# Reshaping a minibinder against PhoP

The starting design is a 63-residue minibinder that lays two helices against alkaline phosphatase synthesis transcriptional regulatory protein PhoP from Syntrophus. All structures here are computed models, so every effect on binding is a prediction rather than a measurement.

Target: MTQTGKLILVVDDDPNLRLLLAINLEKAGFKTLEASNGVKALQLLQDHKQDPVPDLIVTDAVMPLLDGYGLIREVRSEPAFSRIPLILLTGNDGGQPVENAIRPDSYQKKPFIFSDLLAKVENLLARV

Starting design: MTPEEAARREEFLKILYGFLAFALEKIKNTKSEGEKASFEWLYATAKPLVDELEAEKAEREAQ

Backbone model:
């Protein structure tokens, strides 16, 4: 797969789900970074300003401090990160009307089967 | 598969065995139906991964 070795940032305040996502993604051939909220995710992005910048972000919608929508806004506002595709994990149908500045590239409704999320990851990474 | 990749997969199995035991304990002992359902989903997410990793290990050892 030409997509192996890509770096995925996983942002979720649930340490159990975050761990499972990271392991599943690593088994699929990706590298992962983990953050427990949007503030820490932004810190990781800024600390990696030279290399490596994540190729895709998976973020939970509801998190303390900076939530998933706030994280999307911050990522999209920074030229160094604005092109990074984002998947938003949500407990609703993901159908809430949102402005483009905070709209993810894809939604993943909870509960989900990991293969569904993986397909979305691979689809977004293949758009190059 | 490289020896490094195989060792990483063994590392995942060790972590996931502990996680499955943890999730089962929570399912058994948690009174909240909402919390119980959350751990049931986490278990259901982890279990197929463990099964897949075990099958891959068995195949590697048969080579």
């Amino acid at each position: 797969m030409t997509q192996t070795g890509k770096l995925i940032l996983v942002v979720d305040d649930d340490p159990n789900l975050r761990l499972l996502l990271a392991i599943n993604l690593e088994k699929a051939g990706f590298k992962t970074l983990e953050a427990s909220n949007g503030v820490k995710a932004l810190q990781l992005l800024q600390d990696h300003k030279q290399d490596p910048v994540p190729d895709l972000i998976v973020t939970d919608a509801v998190m303390p401090l900076l939530d998933g929508y706030g994280l999307i806004r911050e990522v999209r506002s920074e030229p160094a990160f604005s092109r990074i595709p984002l998947i938003l994990l949500t407990g609703n149908d993901g159908g809430q009307p949102v402005e483009n500045a905070i709209r993810p590239d894809s939604y993943q409704k909870k509960p989900f089967i990991f293969s569904d999320l993986l397909a979305k990851v691979e689809n977004l990474l293949a758009r190059v | 598969m490289t020896p490094e990749e195989a060792a990483r997969r063994e590392e995942f199995l060790k972590i996931l065995y502990g996680f499955l035991a943890f999730a089962l304990e929570k399912i058994k002992n948690t009174k909240s139906e909402g919390e119980k359902a959350s751990f049931e989903w986490l278990y259901a997410t982890a279990k197929p991964l463990v099964d897949e990793l075990e099958a891959e290990k068995a195949e590697r050892e048969a080579q």

Binder Phe12, Leu16, Phe19, Leu42 and their neighbors cover a hydrophobic strip formed by target Leu17, Leu20 and Ile23. At one end, binder Trp41 meets the target loop from Lys110 to Phe112. At the other, binder Arg8 forms a salt bridge with target Glu26, while binder Glu52 and Glu56 pair with target Lys27.

Each round mutates the template, the best design so far, and is compared with it.

## Round 1: E11R

E11R is predicted to weaken binding greatly. Binder Glu11, in the first helix, has no stable target contact, and the variant cannot be placed reliably. The contacts do not explain this loss.

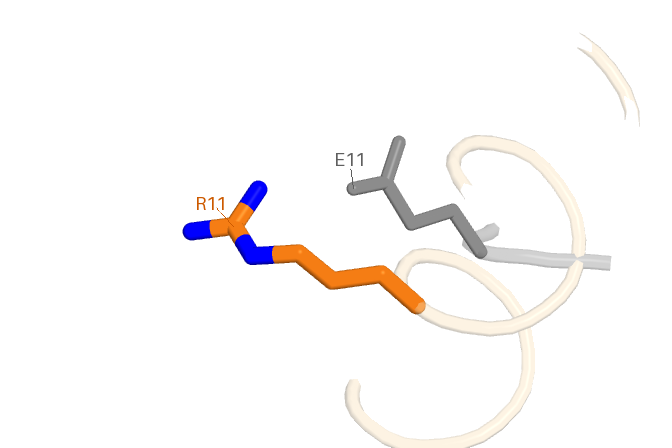
E11R, with the old side chain gray and the new one orange; target residues, blue in close-ups, are too distant to appear. Here and below, any dashes link polar atoms that lie close in one sampled model; the text goes by what most predictions agree on, which may be fewer bonds.

## Round 2: F19Y and E52M

With F19Y and E52M, predicted binding is far weaker. In the template, binder Phe19 rests against target Asn16 and Leu20, and binder Glu52 pairs with target Lys27. The variant has no dependable pose, leaving open whether the added hydroxyl or the lost charge is responsible.

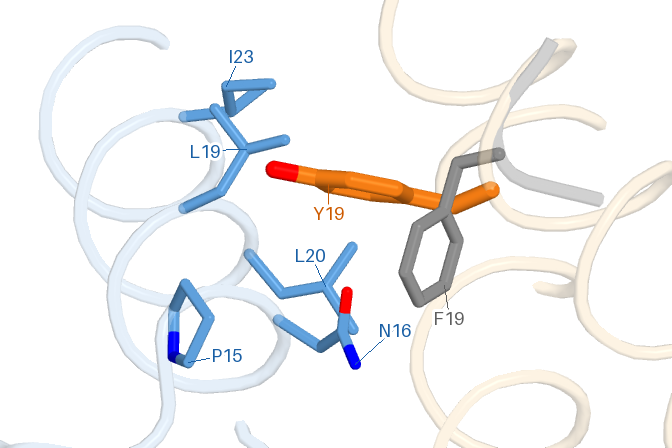
F19Y, overlaid on the earlier pose, near target Asn16, Leu19, Leu20 and Ile23.

## Round 3: L16F and W41Y

Together, L16F and W41Y are expected to reduce affinity. Binder residue 16 shifts from target Ile23 to Asn16 and Leu20, while binder Phe19 loses Leu20, perhaps through crowding. Binder Tyr41 still touches target Pro111 and Phe112 but gives up Leu17, Lys110 and the hydrogen bond to the Phe112 backbone. Either mutation could outweigh the gains elsewhere, which include a salt bridge from binder Arg8 to target Glu34.

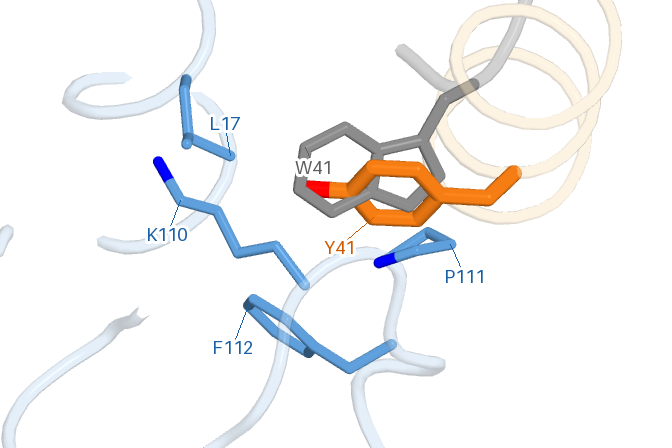
W41Y beside target Leu17, Lys110, Pro111 and Phe112.

## Round 4: F19H

The F19H variant is predicted to bind much worse. It finds no convincing placement on the target. Histidine is smaller and more polar than phenylalanine, so it is probably a poor partner for target Leu20.

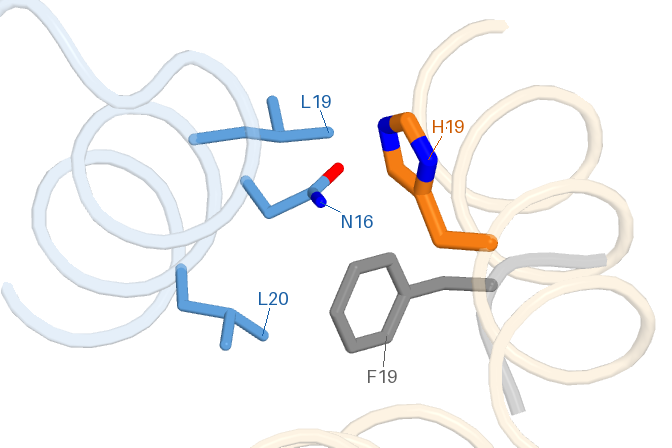
F19H near target Asn16, Leu19 and Leu20.

## Round 5: L42E

Predicted affinity is far lower with L42E. Binder Leu42, in the second helix, nestles against target Asn16, Leu17 and Leu20. The variant's pose is uncertain, but burying a carboxylate among leucines would likely strip away its water with little compensation.

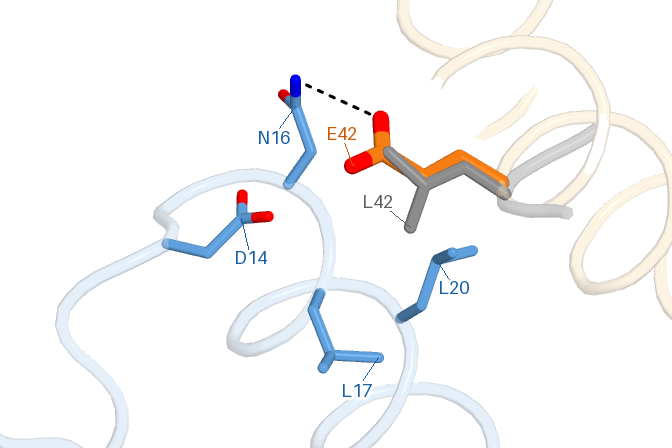
L42E with target Asp14, Asn16, Leu17 and Leu20.

## Round 6: F39Q and L42F

Combining F39Q and L42F is predicted to weaken binding. Binder residue 39 loses a glancing contact with target Asn16. Binder Phe42 keeps the leucine's partners, but binder Phe19 comes off target Leu20. The bulkier ring may disturb neighboring packing, though its effect is not isolated.

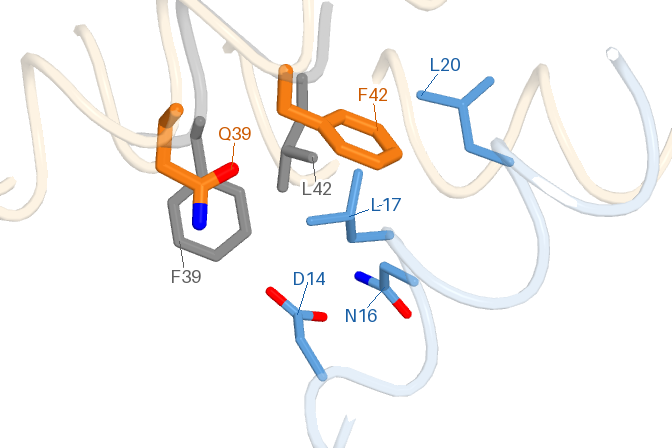
L42F and F39Q with target Asp14, Asn16, Leu17 and Leu20.

## Round 7: E25G and T30S

Together, E25G and T30S are expected to enhance affinity. Binder residue 25 sits in the first helix and residue 30 in a loop. Neither holds a target contact before or after, so the interface offers no explanation. Both mutations enter the template.

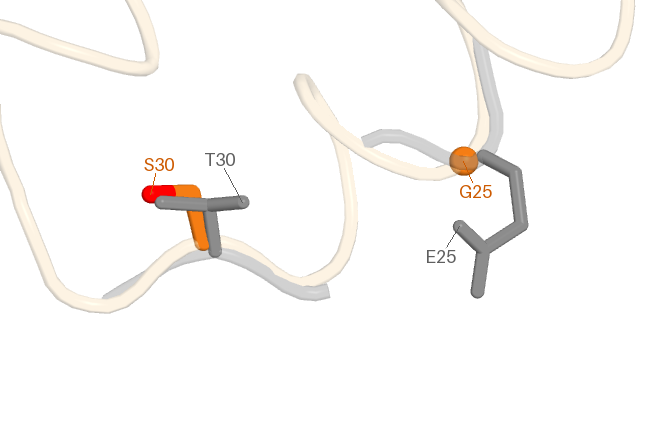
E25G and T30S, with no target residue near enough to draw.

## Round 8: R8A and W41Y

With R8A and W41Y, the design is predicted to bind far worse. No reliable pose emerges. Alanine cannot form the salt bridge to target Glu26, and tyrosine may fit the target loop poorly, as round 3 suggests. Their shares of the loss cannot be separated.

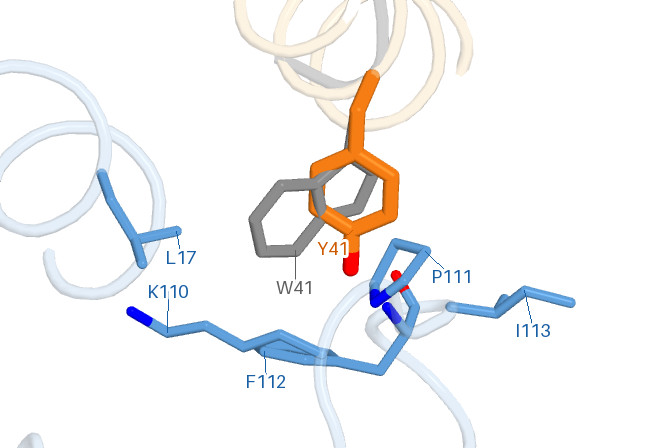
W41Y, overlaid on the earlier pose, beside target Leu17 and Lys110 through Ile113.

## Round 9: S38H

S38H is predicted to strengthen binding. Binder Ser38, in the second helix, makes no lasting target contact, whereas histidine hydrogen-bonds to target Asp14. Its greater reach probably recruits this polar partner beside the hydrophobic strip. His38 joins the template.

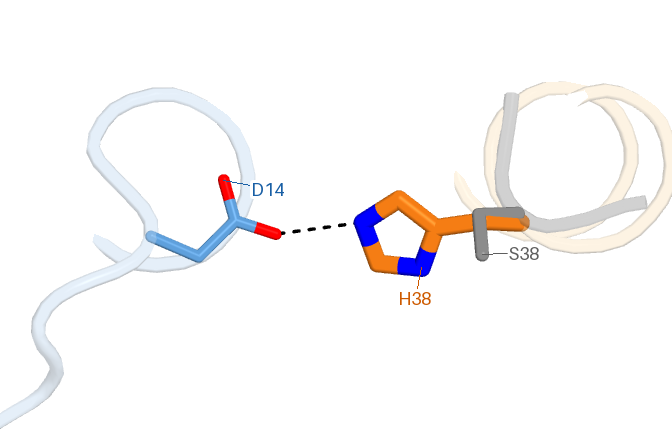
S38H next to target Asp14.

## Round 10: F12E and F19L

Predicted binding is much weaker with F12E and F19L. Binder Glu12 still touches target Ile23 but puts negative charge near target Glu26, where the ring used to rest. Binder Leu19 retains the phenylalanine's partners, while binder Arg9 loses its packing against target Lys27. Repulsion is a plausible cause, although either missing ring may also matter.

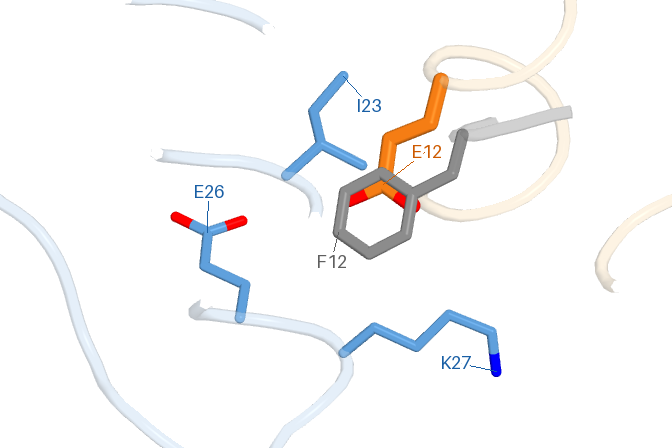
F12E near target Ile23, Glu26 and Lys27.

## Round 11: K31T

K31T leaves predicted affinity about the same. Neither side chain at this binder loop position engages the target consistently, and the template keeps Lys31.

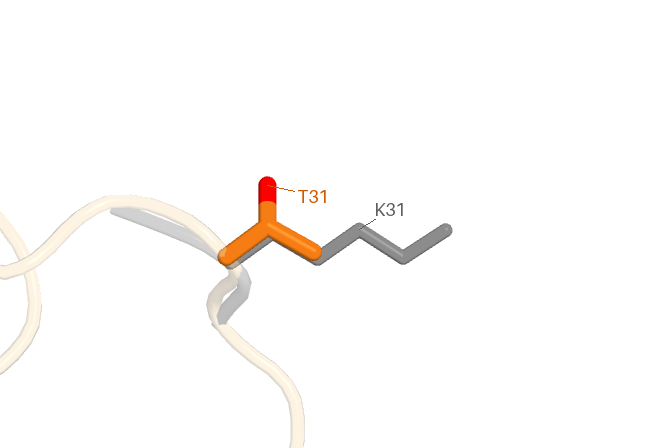
K31T, with no target residue close enough to show.

## Round 12: F12D and H38E

F12D and H38E are expected to reduce affinity sharply. Binder Asp12 keeps contact with target Ile23 but lies near target Glu26. Binder Glu38 replaces the hydrogen bond to target Asp14 with another close pairing of acids. Repulsion at either site could account for the loss.

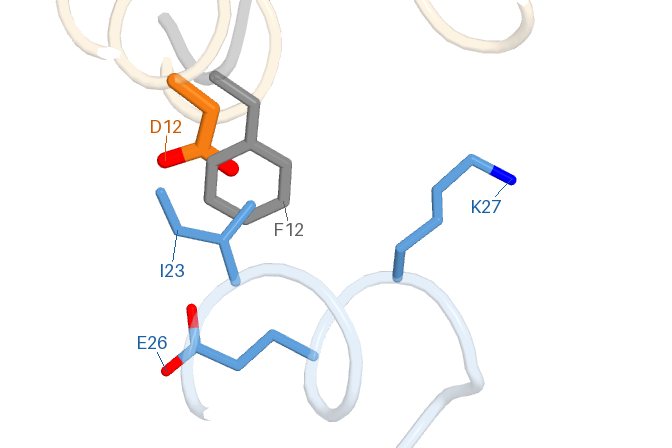
F12D near target Ile23, Glu26 and Lys27.

## Round 13: F12W and W41F

Predicted affinity is higher with F12W and W41F. Binder Trp12 keeps target Ile23 and Glu26 and extends to Lys27. Binder Arg9 leaves that lysine, possibly easing repulsion, and binder Ile15 loses target Leu19.

Binder Phe41 preserves the packing against target Leu17 and the loop without the backbone hydrogen bond, which suggests that bond is dispensable. Neither mutation can be credited alone, and both pass into the template.

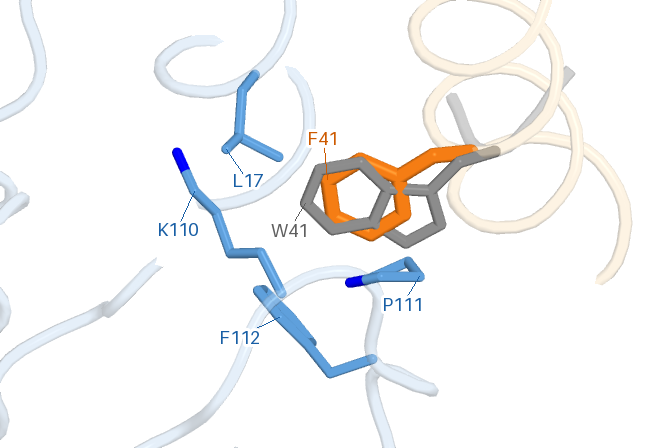
W41F beside target Leu17, Lys110, Pro111 and Phe112.

## Round 14: E52R

With E52R, predicted binding is essentially unchanged. Binder residue 52 loses its salt bridge to target Lys27, and binder Arg9 again lies near that lysine. The bridge seems expendable, perhaps because binder Glu56 also supplies one. The template retains Glu52.

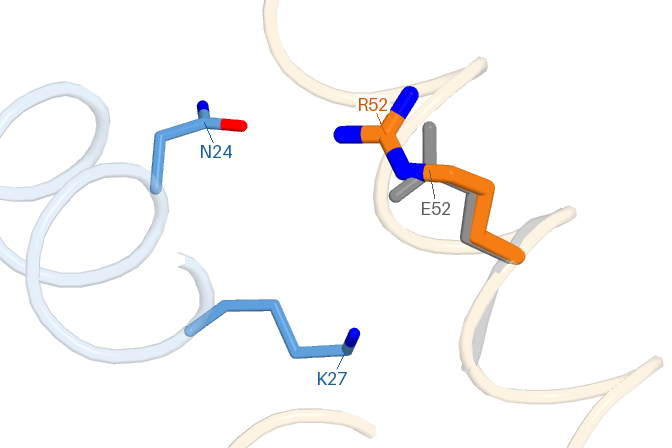
E52R near target Asn24 and Lys27.

## Round 15: F22Y and F41Q

F22Y and F41Q are predicted to weaken binding greatly. Binder Gln41 hydrogen-bonds to the backbone of target Phe112 and still lies against that residue, but loses target Leu17, Lys110 and Pro111. Binder residue 22 no longer grazes target Asn16, and binder Leu16 loses target Ile23. The hydrogen bond apparently cannot replace broad ring packing, though F22Y may contribute.

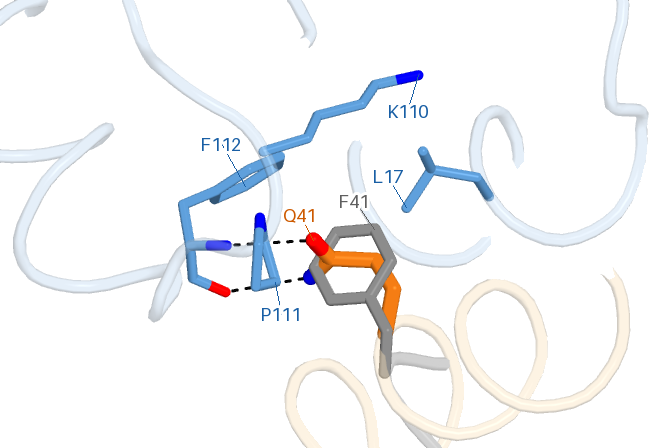
F41Q beside target Leu17, Lys110, Pro111 and Phe112.

## Round 16: L42V and A46I

The variant carrying L42V and A46I is predicted to bind much worse. The shorter binder Val42 loses hold of target Asn16, Leu17 and Leu20. Binder Ile46 touches target Leu20 as alanine does, and binder Leu49 loses target Asn24. A gap at position 42 is a likely cause, though added bulk at 46 may also hurt.

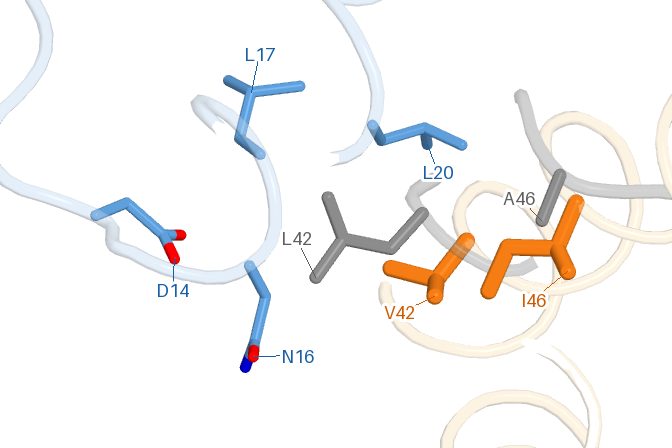
L42V and A46I with target Asp14, Asn16, Leu17 and Leu20.

## The final design: F12W, E25G, T30S, S38H and W41F

The round 13 template is the best overall, with far stronger predicted binding than the starting design and a confidently modeled interface.

Final design: MTPEEAARREEWLKILYGFLAFALGKIKNSKSEGEKAHFEFLYATAKPLVDELEAEKAEREAQ

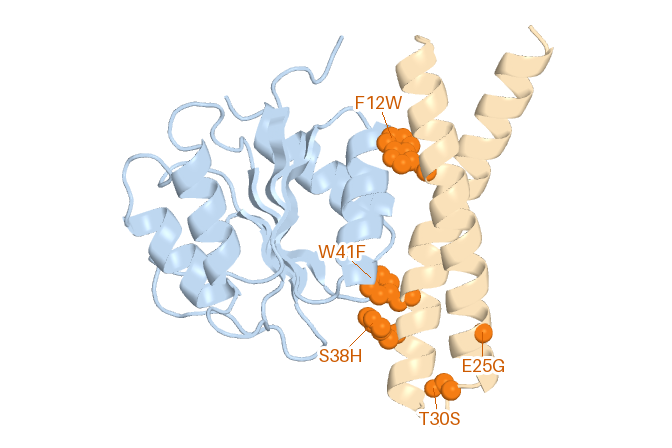
The final complex, with the target pale blue, the binder pale orange and side chains that differ from the start as orange spheres.

## What PhoP wants from a binder

The predictions favor close hydrophobic coverage of target Leu17, Leu20 and Ile23. Binder Phe19 and Leu42 appear central, supported by Leu16, Thr45, Ala46 and Leu49. Every variant altering 19 or 42 has lower predicted affinity, though only F19H and L42E are tested alone.

Paired mutations point to a large aromatic at binder position 12, with tryptophan in the best design, and to phenylalanine or tryptophan at 41 against the target loop. At the edges, the models favor binder His38 as a hydrogen-bond partner for target Asp14. Binder Arg8 and Glu56 retain salt bridges to target Glu26 and Lys27, while binder position 52 tolerates a charge reversal.

The predictions argue against acids at binder positions 12 and 38, which face target acids, and against added polarity at 19, 41 or 42. Changing the size of Leu42 also appears unfavorable.